Antibody Fv design against a Rhizobium plasmid stabilization protein

Target, a plasmid stabilization protein from Rhizobium: MTYEIRYTKDALDDLDRLYTYLVQYDLALAERAYTAVQAAISSLERLPLIHRMAKGGDPALREMVIAFGTTGYVVLYRIVSDDLLTVAAIRHQREDDYR

Starting Fv: VH: QVQLVQSGAEVKKPGASVKVSCKASGYTFTDYYVSWVRQAPGQGLEWMGVIFNKGKTAYAQKLQGRVTMTTDTSTSTAYMELRSLRSDDTAVYYCARMGILSTMVWGQGTTVTVSS VL: DIQMTQSPSSLSASVGDRVTITCRASEDMPIFESWYQQKPGKAPKLLIYAKFNQSTGVPSRFSGSGSGTDFTLTISSLQPEDFATYYCQQKPLRGTFGQGTKLEIK

The site was a largely helical face of the target with an adjoining strand. Initially, heavy CDR-H2 lay against target V23 and Q24, and CDR-H3 against L12, D13, D16 and Y34. The light chain reached from target R6 to Y19, E31 and Q38.

All structures were modeled, and every effect on binding is a prediction rather than a measurement. Numbering is sequential along each chain, and binder residues are marked heavy or light. Each step was compared with the parent, the best design up to that point.

Step 1. Light L93W and R94S, in CDR-L3, left predicted affinity about the same. Light W93 traded packing on target Y19 for a hydrogen bond to target E31, while light S94 lost the arginine's salt bridge to E31. One polar contact may have offset the other.

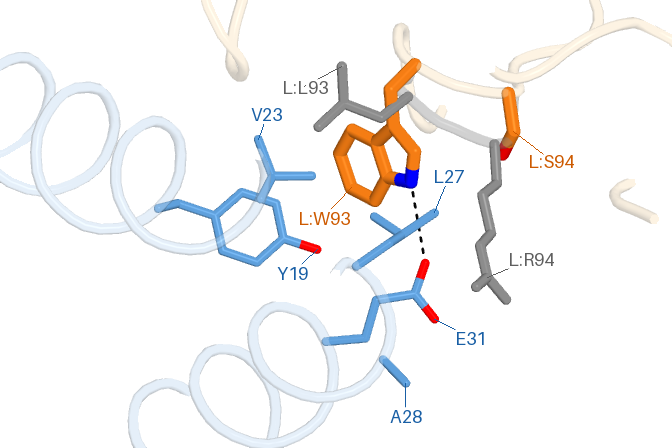
Light L93W and R94S near target Y19 and E31, with old side chains gray, new ones orange and target residues blue. Only one of the repeated predictions is pictured each time, with dashes for its possible hydrogen bonds; some don't hold up in repeat predictions, and the text doesn't count them.

Step 2. Heavy Y33E in CDR-H1 and N53Q in CDR-H2 were neutral in the calculation. Heavy position 33 only grazed target T20 with either side chain. Heavy Q53 lost the hydrogen bond to target Q24, suggesting that this bond contributed little.

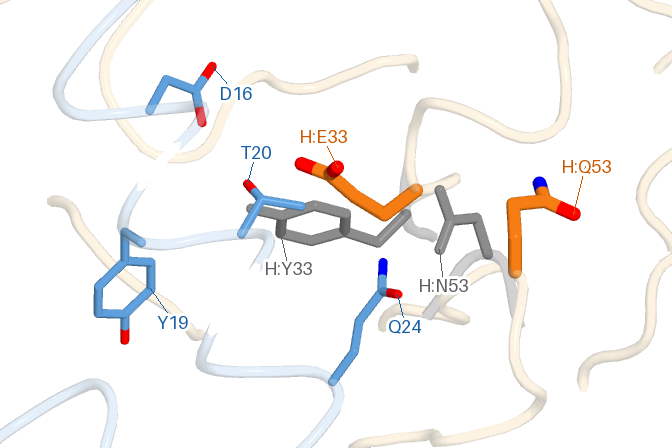
Heavy Y33E and N53Q with target D16, Y19, T20 and Q24.

Step 3. Light I31V, in CDR-L1, was not expected to change affinity appreciably. The isoleucine had brushed target Q38, and the shorter valine rested on target Y34. Elsewhere, heavy F52 gained target L27 and heavy K56 left target Q24, an apparently even exchange.

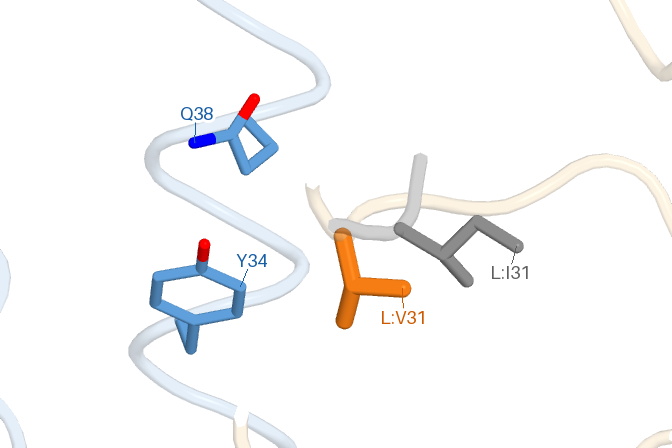
Light I31V with target Y34 and Q38.

Step 4. With heavy F52V, K56Y and I100N and light R94Y, the design was expected to be a weaker binder. No reliable pose emerged, so the new contacts were unknown. The replaced residues had touched target V23, Q24, D16, Y34 and E31. Losing nonpolar surface at heavy 52 and 100 was a plausible but untested cause.

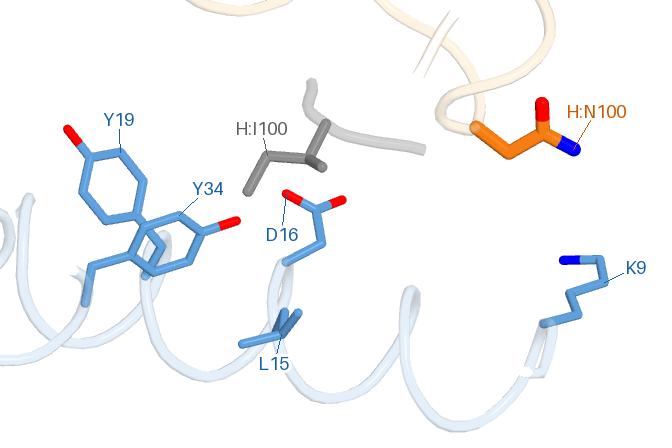
Heavy I100N, laid onto the earlier design's pose, with target L15, D16, Y19 and Y34.

Step 5. Heavy L101V in CDR-H3 and light F32Y in CDR-L1 were predicted to bind about as tightly as the parent. Heavy V101 kept target L12, lost D13 and made a backbone hydrogen bond to D16. Light Y32 held target L15 and Y34 but released L12 and Q38.

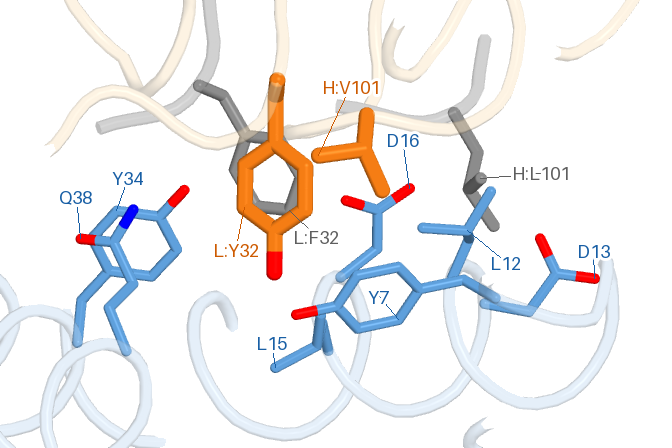
Light F32Y and heavy L101V with target L12, L15, D16 and Y34.

Step 6. Heavy L101F with light F32L was expected to enhance affinity, and this design became the parent. Heavy F101 covered target L12, L15, D16 and Y34, with a backbone hydrogen bond to D16. Light L32 left the L12, L15 and Y34 patch for target Y7. In effect, the ring over this hydrophobic patch now came from the heavy chain. The valine in step 5 had made the same hydrogen bond without benefit, so packing seemed the likelier explanation, although neither substitution was tried alone.

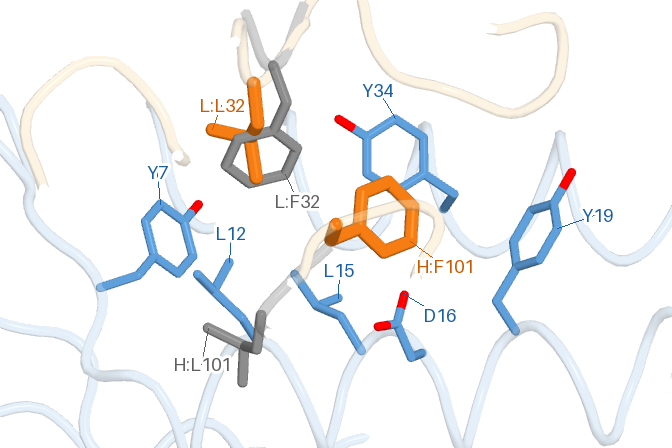
Heavy L101F and light F32L, with the old binder laid onto the new pose, near target Y7, L12, L15 and Y34.

Step 7. Heavy I100L made no real difference to predicted binding. The leucine kept the backbone hydrogen bond to target D16 and the packing on Y19, and added packing on D16 and Y34. Either aliphatic isomer appeared to fit.

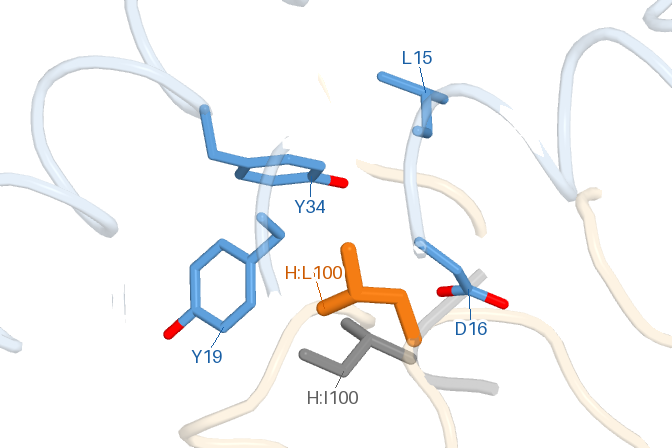
Heavy I100L with target L15, D16, Y19 and Y34.

Step 8. The calculation neither favored nor disfavored heavy N53G with K56Q. Heavy position 53 lost a marginal contact with target T20. Heavy Q56 skimmed target V23, Y25, D26 and L27, where the lysine had rested on V23.

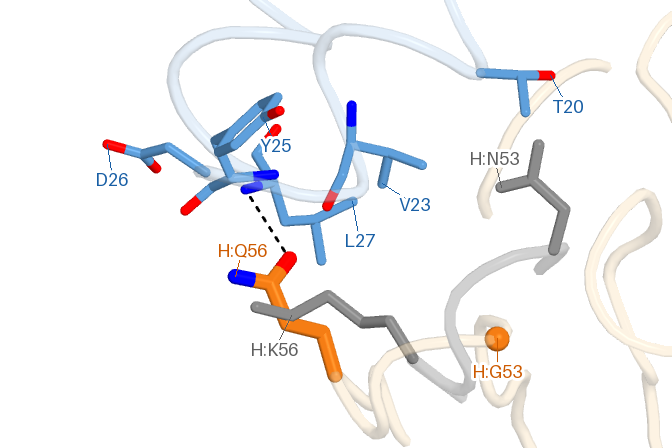
Heavy K56Q and N53G with target T20, V23, D26 and L27.

Step 9. Light N53L in CDR-L2, combined with light L93F, was predicted to bind more weakly. Light N53 had hydrogen-bonded to the backbone of target Y7, which a leucine side chain cannot do, and light L53 only brushed target Y7 and L12. Light F93 moved from target L27 to Y19 and E31. Losing a polar partner for the strand may have mattered, but either substitution could have been responsible.

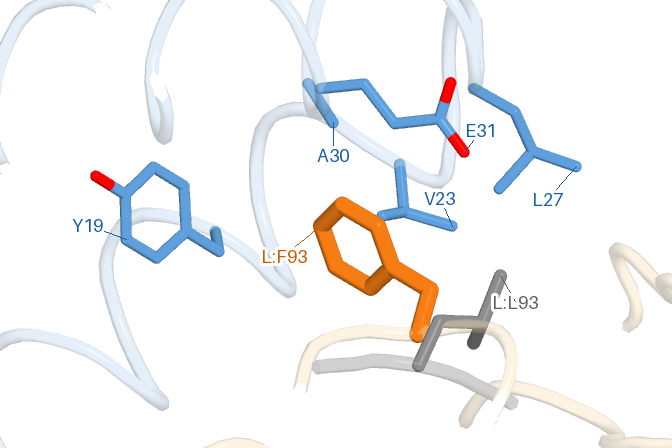
Light L93F with target Y19, L27 and E31.

Step 10. Light N53W and L93N were strongly disfavored by the calculation. The parent's residues had bonded to the target Y7 backbone and packed on target L27, but the variant could not be placed with confidence. Tryptophan may have been too bulky beside the strand, and asparagine a poor partner for a leucine.

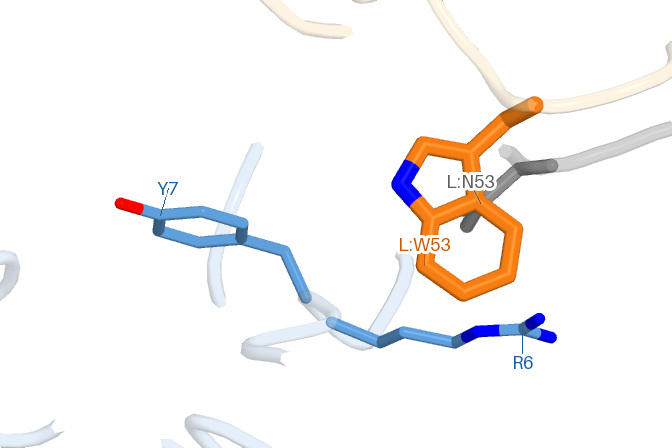
Light N53W with target R6 and Y7.

Step 11. Heavy K54N, K56Q and I100L, together with light N53T, were predicted to bind more tightly, and all four were carried forward. Heavy N54 kept the lysine's packing on target Q24, added V23 and hydrogen-bonded to the V23 backbone. Heavy Q56 shifted from target V23 to L27, packing on it and bonding to its backbone. Amides suit such exposed main-chain groups. Heavy L100 repeated its step 7 contacts, and light T53 exchanged the bond to target Y7 for packing on K9 and L12, so that bond seemed dispensable. Heavy I100L and K56Q had brought no gain earlier, which hinted at the other two substitutions or at the combination.

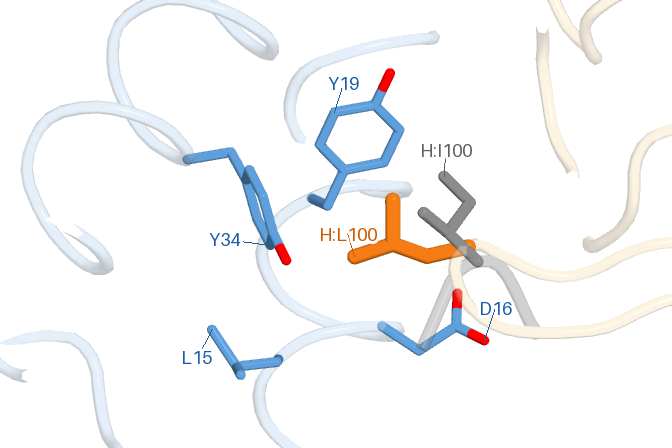
Heavy I100L with target L15, D16, Y19 and Y34.

Step 12. Light I31N, L32M, T53V and T56W were expected to reduce affinity sharply. Light N31 lost target Y7 and Q38, and light M32 barely reached target Y34. Light V53 lost target K9 and only grazed L12, while light W56 gave up a faint contact with K9. The light chain's hold loosened at all four positions, and no single cause could be assigned.

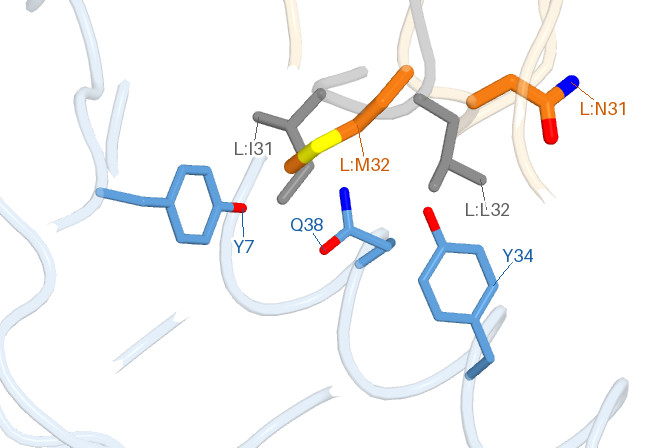
Light I31N and L32M, with the old binder laid onto the new pose, near target Y7, Y34 and Q38.

Step 13. Light E33L, in CDR-L1, was expected to give a weaker binder. Neither side chain touched the target consistently, so local contacts did not explain this. The effect may have been indirect: heavy N54 lost its hold on target V23 and Q24, although heavy Q56 took over the bond to the V23 backbone.

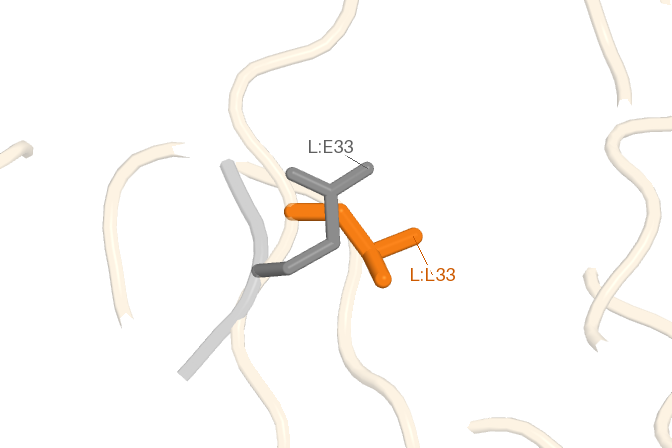
Light E33L, with no target residue close enough to be drawn.

Step 14. Heavy G99R, in CDR-H3, was favored by the calculation and entered the parent. The glycine had scarcely reached target D16. The arginine formed a salt bridge with D16, hydrogen-bonded to target T20 and packed against both. As the only substitution, it accounted for the predicted gain, probably by bringing a long, positive side chain to the exposed carboxylate.

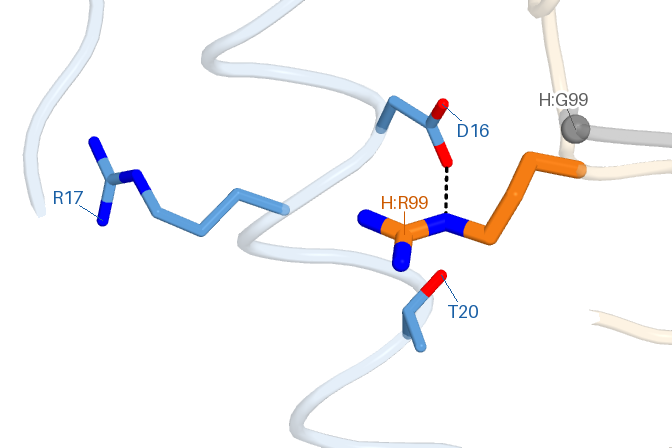
Heavy G99R with target D16, R17 and T20.

Step 15. Predicted affinity held steady with heavy D31K in CDR-H1. The aspartate had no stable contact, and the lysine just brushed target T20. The position was probably too peripheral for a charge reversal to matter.

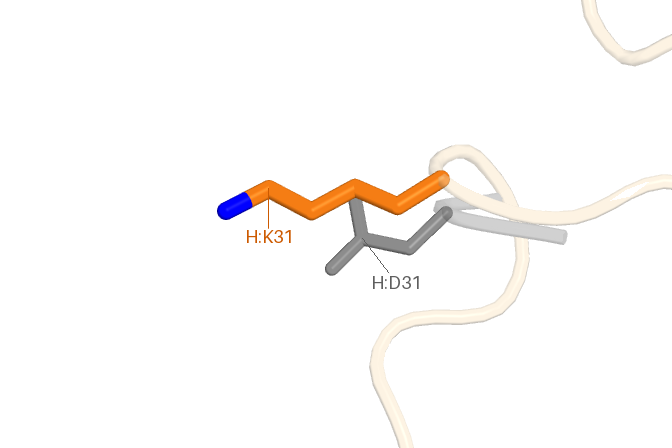
Heavy D31K, with no target residue close enough to be drawn.

Step 16. Light L32Q was expected to bind much like the parent. Both side chains packed on target Y34, suggesting that this contact did not require a purely hydrophobic residue.

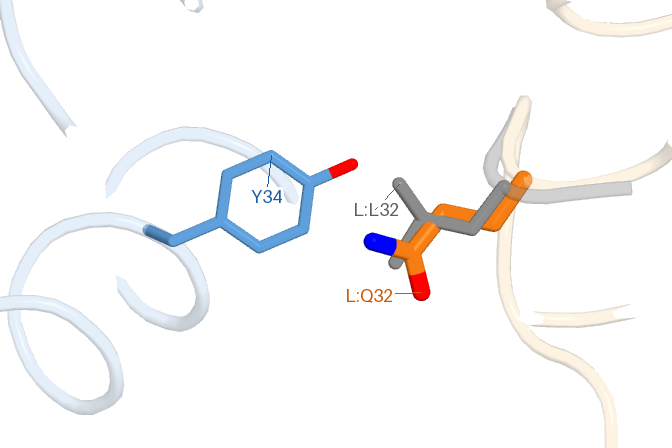
Light L32Q with target Y34.

Step 17. Heavy Y33L with light F52Y was predicted to bind more weakly. In this parent, heavy Y33 packed on target Y19 and T20 and hydrogen-bonded to T20, and the leucine kept none of these contacts. Light Y52 rested on target R6 as the phenylalanine had, while heavy N54 lost its packing on target V23. Removing heavy Y33 was the likelier cause. Its replacement in step 2 may have been tolerated because it was then hardly engaged.

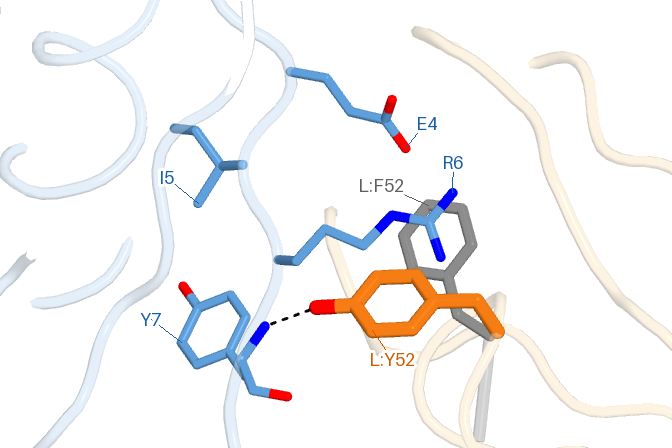
Light F52Y with target E4, I5, R6 and Y7.

The best design came from step 14 and carried heavy K54N, K56Q, G99R, I100L and L101F, with light F32L and N53T. It was expected to be a much stronger binder than the starting Fv, although its modeled interface was only moderately confident.

Final Fv: VH: QVQLVQSGAEVKKPGASVKVSCKASGYTFTDYYVSWVRQAPGQGLEWMGVIFNNGQTAYAQKLQGRVTMTTDTSTSTAYMELRSLRSDDTAVYYCARMRLFSTMVWGQGTTVTVSS VL: DIQMTQSPSSLSASVGDRVTITCRASEDMPILESWYQQKPGKAPKLLIYAKFTQSTGVPSRFSGSGSGTDFTLTISSLQPEDFATYYCQQKPLRGTFGQGTKLEIK

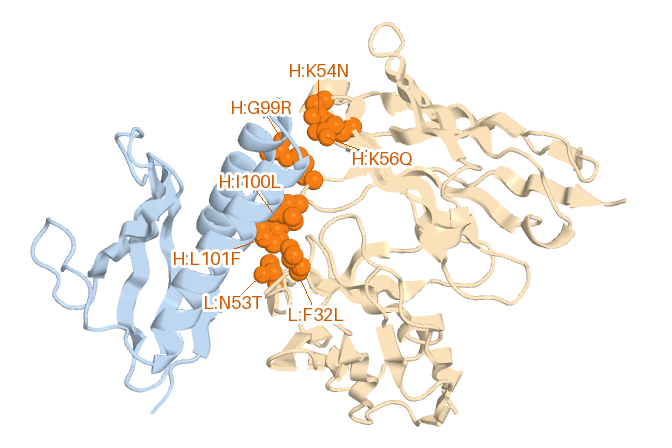
The final complex, with the target pale blue, the binder pale orange and side chains that differ from the start as orange spheres.

The predictions favored an interface centered on CDR-H3: arginine at heavy 99 for target D16 and T20, leucine or isoleucine at heavy 100 against target Y19, and phenylalanine at heavy 101 over target L12, L15 and Y34. Around this core, the best model had heavy Y33 on target Y19 and T20, heavy F52 on target V23 and L27, and amides at heavy 54 and 56 bonding to the V23 and L27 backbone.

On the light chain, the favored arrangement placed I31 on target Y7, leucine or glutamine at 32 on target Y34, F52 on target R6, and a small polar residue at 53 near target Y7 or K9. The calculation disfavored leucine in place of light E33, despite that residue's lack of contacts. It also disfavored designs that put leucine, valine or tryptophan at light 53, or removed heavy F52 or an engaged heavy Y33, though each of those changes came with other substitutions.